# Side-chain replacements in a minibinder against a HepT-like protein

Target, a HepT-like domain-containing protein from unclassified Candidatus Latescibacteria: MDKFGEMVKALSEELAAMDALRGELTSLRKAPYPGVYRAQGSVLHDFYTACERIFLRIAKDIDGDVPQGEHWHIELIKRMASERGDIRPEVISEDLARALRPYLGFRHVFRNIYGYELHPDRLRPLIERFDETFDGFQEEIQRFMVFLKQVLDEL

Starting minibinder: MANLSKKEKREAFRKGTREAVEAYHAAMERIEEEYGGEEQERRLDEALSDFFAAYWRLEKKYLQ

The two are predicted to dock like this:
Amino acid sequence: MDKFGEMVKALSEELAAMDALRGELTSLRKAPYPGVYRAQGSVLHDFYTACERIFLRIAKDIDGDVPQGEHWHIELIKRMASERGDIRPEVISEDLARALRPYLGFRHVFRNIYGYELHPDRLRPLIERFDETFDGFQEEIQRFMVFLKQVLDEL
Amino acid sequence: MANLSKKEKREAFRKGTREAVEAYHAAMERIEEEYGGEEQERRLDEALSDFFAAYWRLEKKYLQ
């Protein structure tokens, strides 16, 4: 029980913390300046990092194992978009999983280049799709948490 | 096969990851120009998979 209750609490806290990212990106779009691409990149990086933390917690605490191997990041998203036998429903829709993959790719790029190497044309589609992707992520994780809370209430 | 210092491994890793990023971006650009719809999505997923495979091999080779 306590581990399950702590998981629900941790997911709730992570979702609440993510709200700041939406506001930060909105402000950056409205006030362009020479360093804005680096700042925008940081928001996108933190967004996917938060998504991944949520997915890893679900994989560890509900599924009982975490994907391994050279493609584990991609396998994690695929797993979240699928039901897991009789353990849980899908965590996110296939459409959201597809929308998140470019953010995963960008996060690895962002971690491995200097800011002056950041390519605006790679950044722009992510910025343009961010609000929709962010809102979809929030909504679908909240829907999954309804499932978790129902399970917890039945214990 | 050379034994590399810690500094040389870090430099090789950085060079390799920069090359992998450039290859990934080039692949994405080509795919976006040549394909659309579901075929574009499938090819972009393949490019991402290839990028992570390259990155993973670089980590194993230079950061272990």
């Amino acid at each position: 029980m306590d581990k399950f209750g702590e998981m629900v609490k941790a997911l709730s806290e992570e979702l609440a913390a993510m709200d700041a990212l939406r506001g930060e990106l909105t402000s950056l779009r409205k006030a362009p300046y020479p360093g804005v691409y680096r700042a925008q990149g940081s928001v996108l990086h933190d967004f996917y990092t938060a998504c991944e933390r949520i997915f890893l917690r679900i994989a560890k605490d509900i599924d009982g194992d975490v994907p391994q191997g050279e493609h584990w990041h991609i396998e994690l998203i695929k797993r979240m978009a699928s039901e897991r036998g009789d353990i849980r429903p899908e965590v996110i829709s296939e459409d959201l999983a597809r929308a998140l993959r470019p953010y995963l790719g960008f996060r690895h790029v962002f971690r491995n280049i200097y800011g002056y190497e950041l390519h605006p044309d790679r950044l722009r589609p992510l910025i343009e799709r961010f609000d929709e992707t962010f809102d979809g992520f929030q909504e679908e994780i909240q829907r999954f948490m309804v499932f978790l809370k129902q399970v917890l209430d039945e214990l | 096969m050379a034994n590399l210092s810690k500094k040389e491994k870090r430099e090789a890793f950085r060079k390799g990851t920069r090359e992998a990023v450039e290859a990934y971006h080039a692949a994405m650009e080509r795919i976006e120009e040549e394909y659309g719809g579901e075929e574009q999505e499938r090819r972009l997923d393949e490019a991402l998979s290839d990028f992570f495979a390259a990155y993973w091999r670089l980590e194993k080779k230079y950061l272990q």

The binder's first helix faces target residues V109, N112, I113, Y114 and R122. Its second helix lies along the G69–I74 stretch and R98, R101, L104 and H108. Throughout, residues numbered 69 or higher are the target's, and lower numbers are the binder's.

All structures and outcomes here are computed predictions about the interface, not measurements. Each design is compared with the parent, the best design up to that point.

## A53K

Q: A53, in the second helix, only grazes target E70 and H71. What does lysine do here?

A: Predicted affinity is lower, with no reliable pose. Despite the nearby acidic E70, a long side chain may not fit.

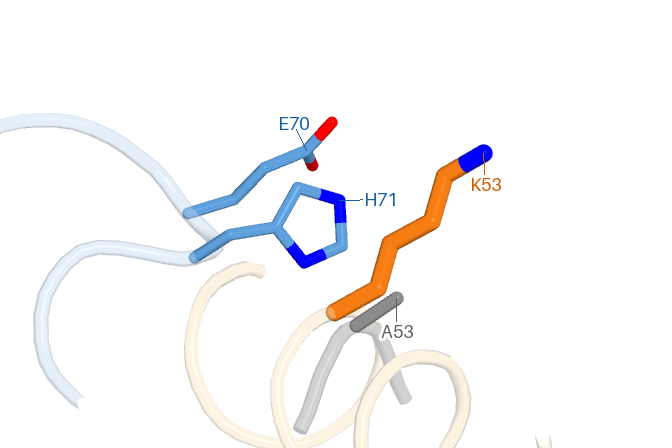
A53K near E70 and H71, with the old side chain gray, the new one orange and target residues blue. The close-ups each come from a single predicted structure, whose polar contacts are dashed; a bond that most other predictions lack is treated as absent in the text.

## M28Q/L48S

Q: M28, in the first helix, rests against target R122, and L48, in the second, against I74 and R101. What if both become polar?

A: Predicted binding is greatly reduced, and the binder's placement is uncertain. Losing leucine's hydrophobic bulk is a plausible cause, though the replacements are not separated.

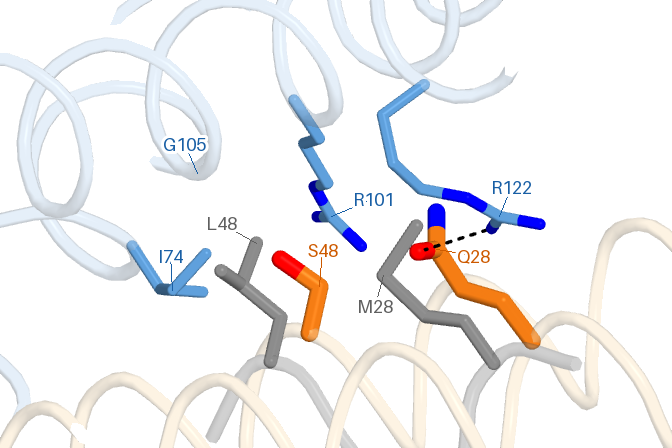
M28Q/L48S with I74, R101 and R122.

## H25Q/E32S/L48S

Q: H25 lies against target R122, E32 forms a salt bridge with it, and L48 meets I74 and R101. How do glutamine and two serines fare?

A: The design scores below the parent and has no dependable pose. Serine can reproduce neither glutamate's charge nor leucine's packing, so either loss could matter.

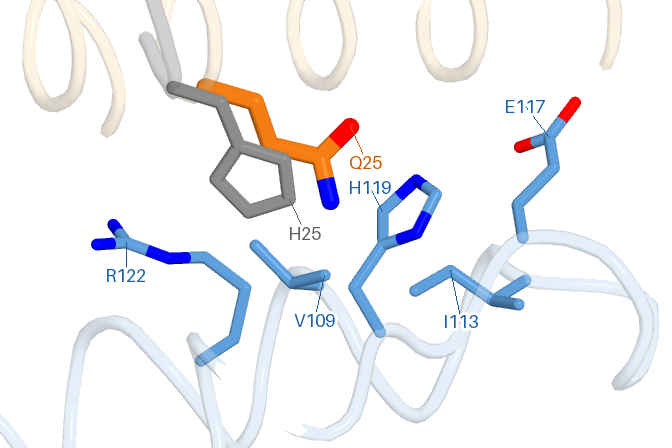
H25Q near V109, I113 and R122.

## R14Y/L48K/F52L

Q: R14 hydrogen-bonds to target Y114, L48 contacts I74 and R101, and F52 nestles among H73, I74, L104 and H108. What follows from replacing all three?

A: The design is predicted to bind much more weakly, with no clear docking. One suspect is K48, which would bring positive charge beside R101.

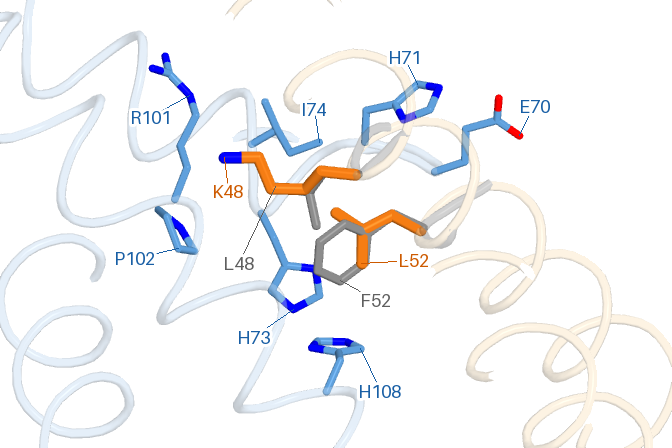
L48K/F52L laid onto the parent's pose, with H73, I74, R101 and H108.

## F13Y/M28R/E41R

Q: F13 brushes target N112, while M28 contacts R122 and E41 contacts R98. What do a tyrosine and two arginines bring?

A: Predicted affinity is far lower, and the pose is unresolved. Both new arginines would face target arginines, suggesting repulsion.

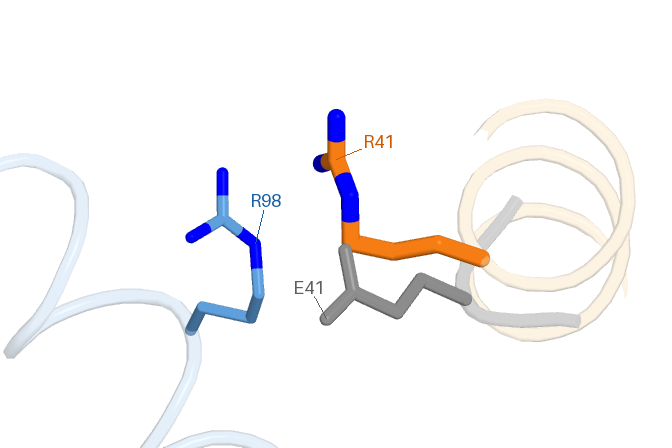
E41R beside R98.

## T17A/A53G

Q: T17 sits against target N112, and A53 skims E70 and H71. What happens when both shrink?

A: Predicted binding is improved, and this becomes the parent. A17 still meets N112 and G53 stays marginal, so the contacts explain neither the gain nor which replacement supplies it.

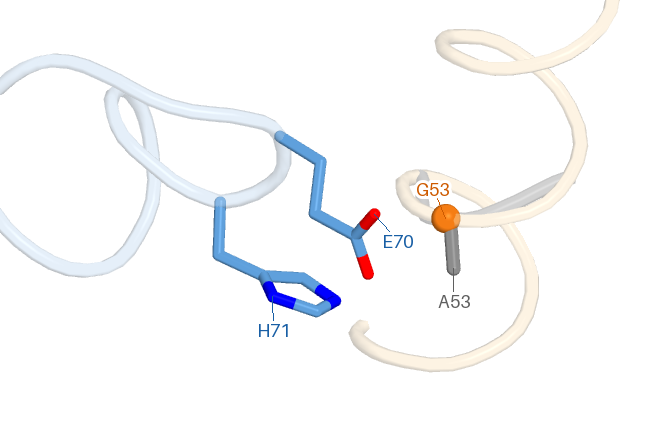
A53G near E70 and H71.

## L48V

Q: L48 fits against target I74 and R101. Can valine stand in?

A: The design scores far below the parent, without a trustworthy pose. Hydrophobicity alone seems insufficient: valine is shorter and less suited to a helix.

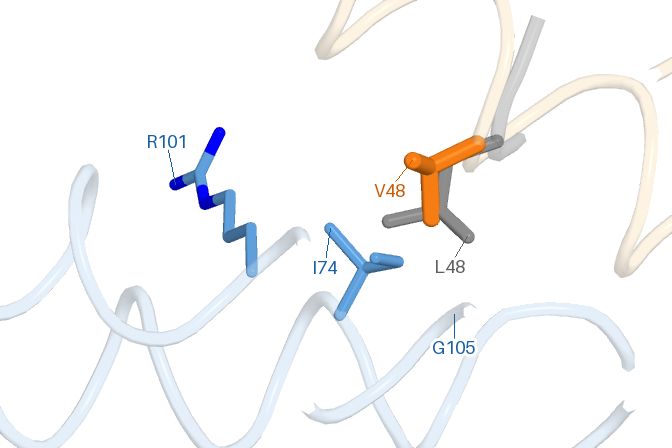
L48V with I74, R101 and G105.

## E41G/L48F/F52I

Q: In this parent, E41 forms a salt bridge with target R98. L48 contacts I74 and R101, and F52 contacts H73, I74, L104 and H108. How does this triple replacement compare?

A: Predicted binding is sharply reduced, and no convincing complex emerges. Removing a charge and reshaping two central side chains could each contribute.

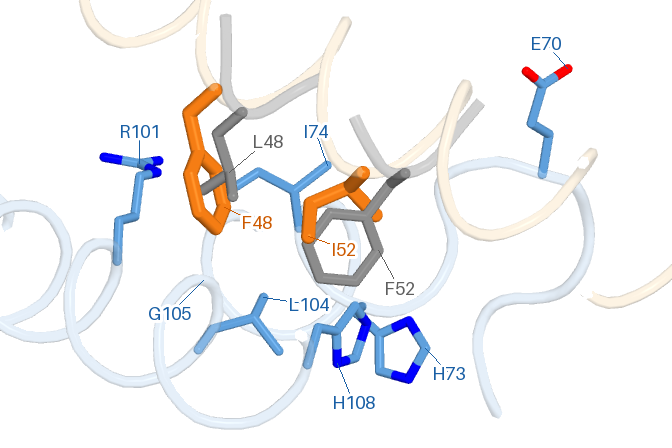
L48F/F52I with H73, I74, R101 and H108.

## E32R

Q: E32, in the first helix, pairs with target R122. What does reversing its charge do?

A: Predicted affinity is lower, and the pose is in doubt. An attraction has probably become a repulsion.

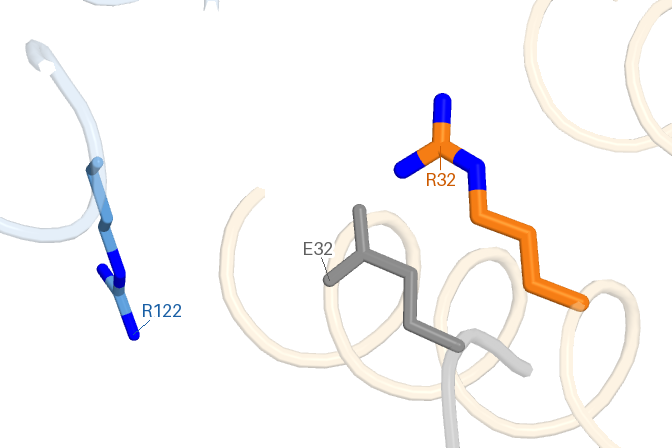
E32R beside R122.

## V21I/Y55K/W56Y

Q: V21 touches target V109 and I113. Y55 lies against H108 and hydrogen-bonds to N112, while W56 covers G69 and E70. What is the effect of these replacements?

A: The design is predicted to bind more weakly. I21 trades I113 for N112, Y56 keeps the loop contacts, K55 hardly reaches H108 or N112, and A17 leaves N112. Thinner packing at 55 may contribute.

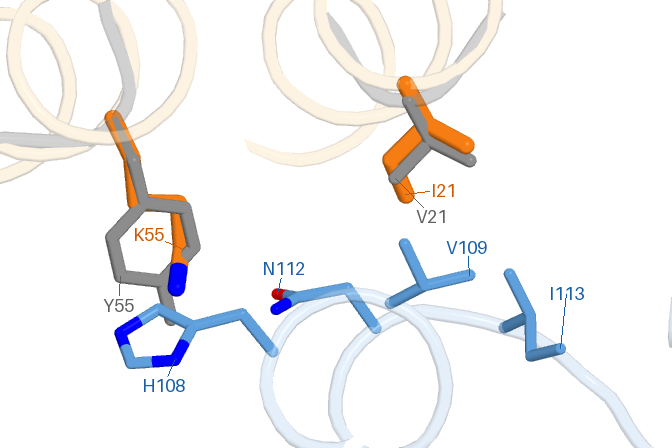
V21I/Y55K with H108, V109, N112 and I113.

## L48Y

Q: L48 contacts target I74 and R101. How does tyrosine fare there?

A: Predicted affinity is much lower, with no settled pose. Since smaller and larger residues have all accompanied losses, this spot probably suits leucine's particular shape.

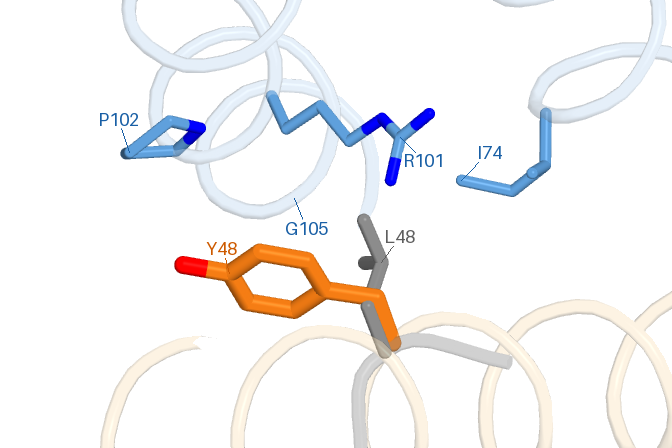
L48Y with I74, R101 and G105.

## Y24I/R57L

Q: Y24 leans on target V109, and R57 just reaches E70. What if both become aliphatic?

A: The design scores far below the parent and cannot be placed reliably. Either the missing ring or the missing charge near E70 might be responsible.

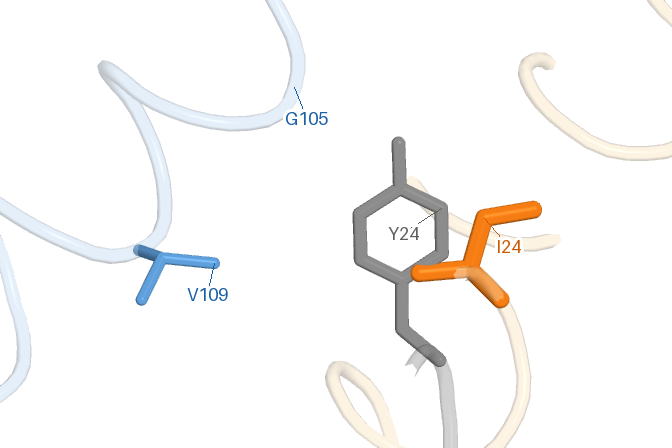
Y24I near G105 and V109.

## Y55M

Q: Y55, in the second helix, lies against target H108 and N112, hydrogen-bonding to the latter. What does methionine do?

A: It is predicted to bind more tightly and is carried forward. M55 keeps both packing contacts, although the hydrogen bond goes, as does A17's contact with N112. A flexible, uncharged chain may fit here better than either a rigid ring or lysine.

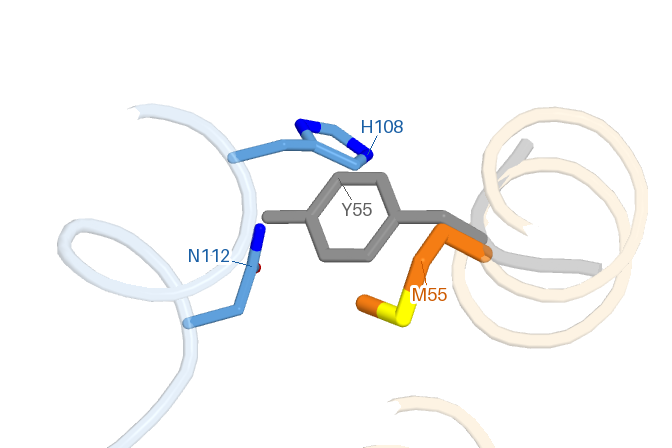
Y55M with H108 and N112.

## F52D

Q: F52, in the second helix, sits among target H73, I74, L104 and H108. What happens with a small acid?

A: Predicted affinity is higher, giving a new parent. D52 hydrogen-bonds to H73, H108 and the I74 backbone while still packing against H73 and I74. Histidines can donate hydrogen bonds, so a carboxylate probably satisfies partners that phenylalanine merely covered.

Elsewhere, A17 regains N112, H25 reaches V109 and L48 reaches L104. R14 loses its packing with Y114, E41 with R98, and M55 with N112.

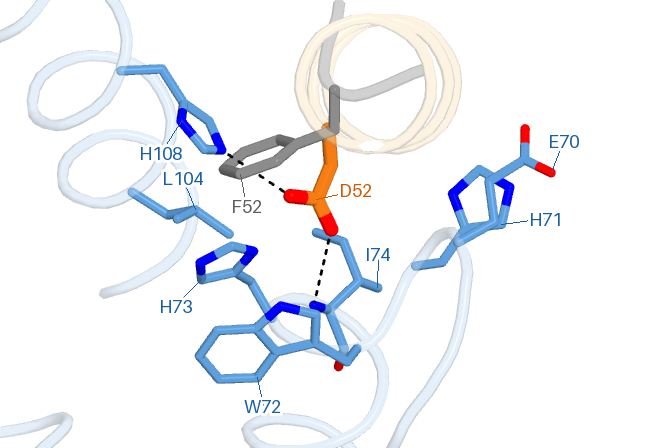
F52D with H73, I74, L104 and H108.

## R10E/M28Q/E29D

Q: In the first helix, R10 has no lasting target contact, while M28 and E29 only graze R122. What do these replacements change?

A: The design scores above the parent and succeeds it. D29 forms a salt bridge with R122, a plausible but unisolated source of the gain, while E10 and Q28 remain peripheral. Y24 gains packing with V109, but L48 loses I74, and the S49–H71 and D52–I74 backbone hydrogen bonds each drop out or shift.

M28Q's presence here suggests that L48S drove their earlier joint loss, though the parent differs.

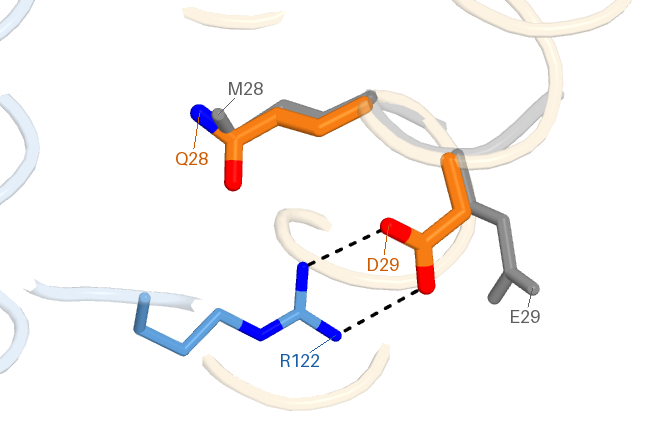
M28Q/E29D beside R122.

## R18I

Q: R18, in the first helix, forms a salt bridge with target E117. What does isoleucine do instead?

A: Predicted binding is greatly reduced. I18 packs against I113, and new contacts join A17 to I113, V21 to Y116 and L48 to I74. However, A17 leaves N112, and Y24 and H25 leave V109. The salt bridge probably holds this helix in position.

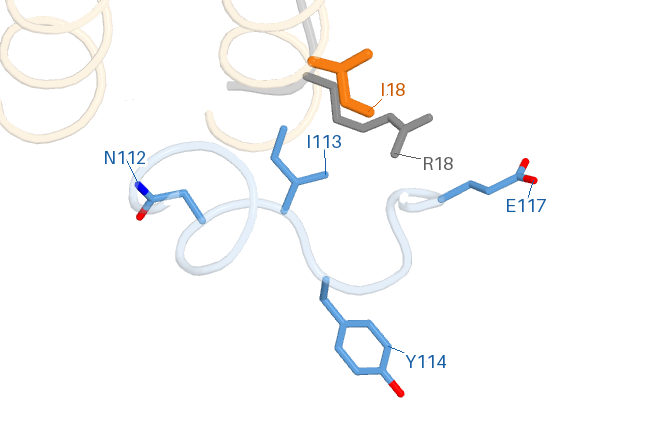
R18I with I113, Y114 and E117.

## The best design

The best design carries R10E/T17A/M28Q/E29D/F52D/A53G/Y55M. It scores far above the start, and its interface is predicted with confidence.

Its sequence: MANLSKKEKEEAFRKGAREAVEAYHAAQDRIEEEYGGEEQERRLDEALSDFDGAMWRLEKKYLQ

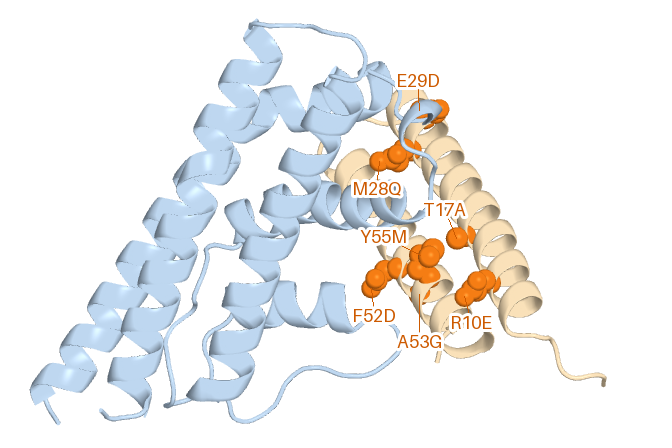
The final complex, with the target pale blue, the binder pale orange and side chains that differ from the start as orange spheres.

## What this target wants

The predictions favor a hydrophobic center with well-matched polar partners around it. On the binder, leucine at 48 meets target R101 and L104, while V21, Y24, H25 and F51 gather around V109. Aspartate suits 52, between H73 and H108, and methionine suits 55, against H108. W56 covers the G69–E70 loop. Small residues at 17 and 53 are favored, though only as a pair.

Binder R18 and R57 pair with target E117 and E70, and binder D29 and D45 with R122 and R101. The predictions argue against positive charges facing the target's arginines, lysine at 53, trading R18's salt bridge for hydrophobic contact, and replacing L48, where every substitute tried accompanies weaker modelled binding.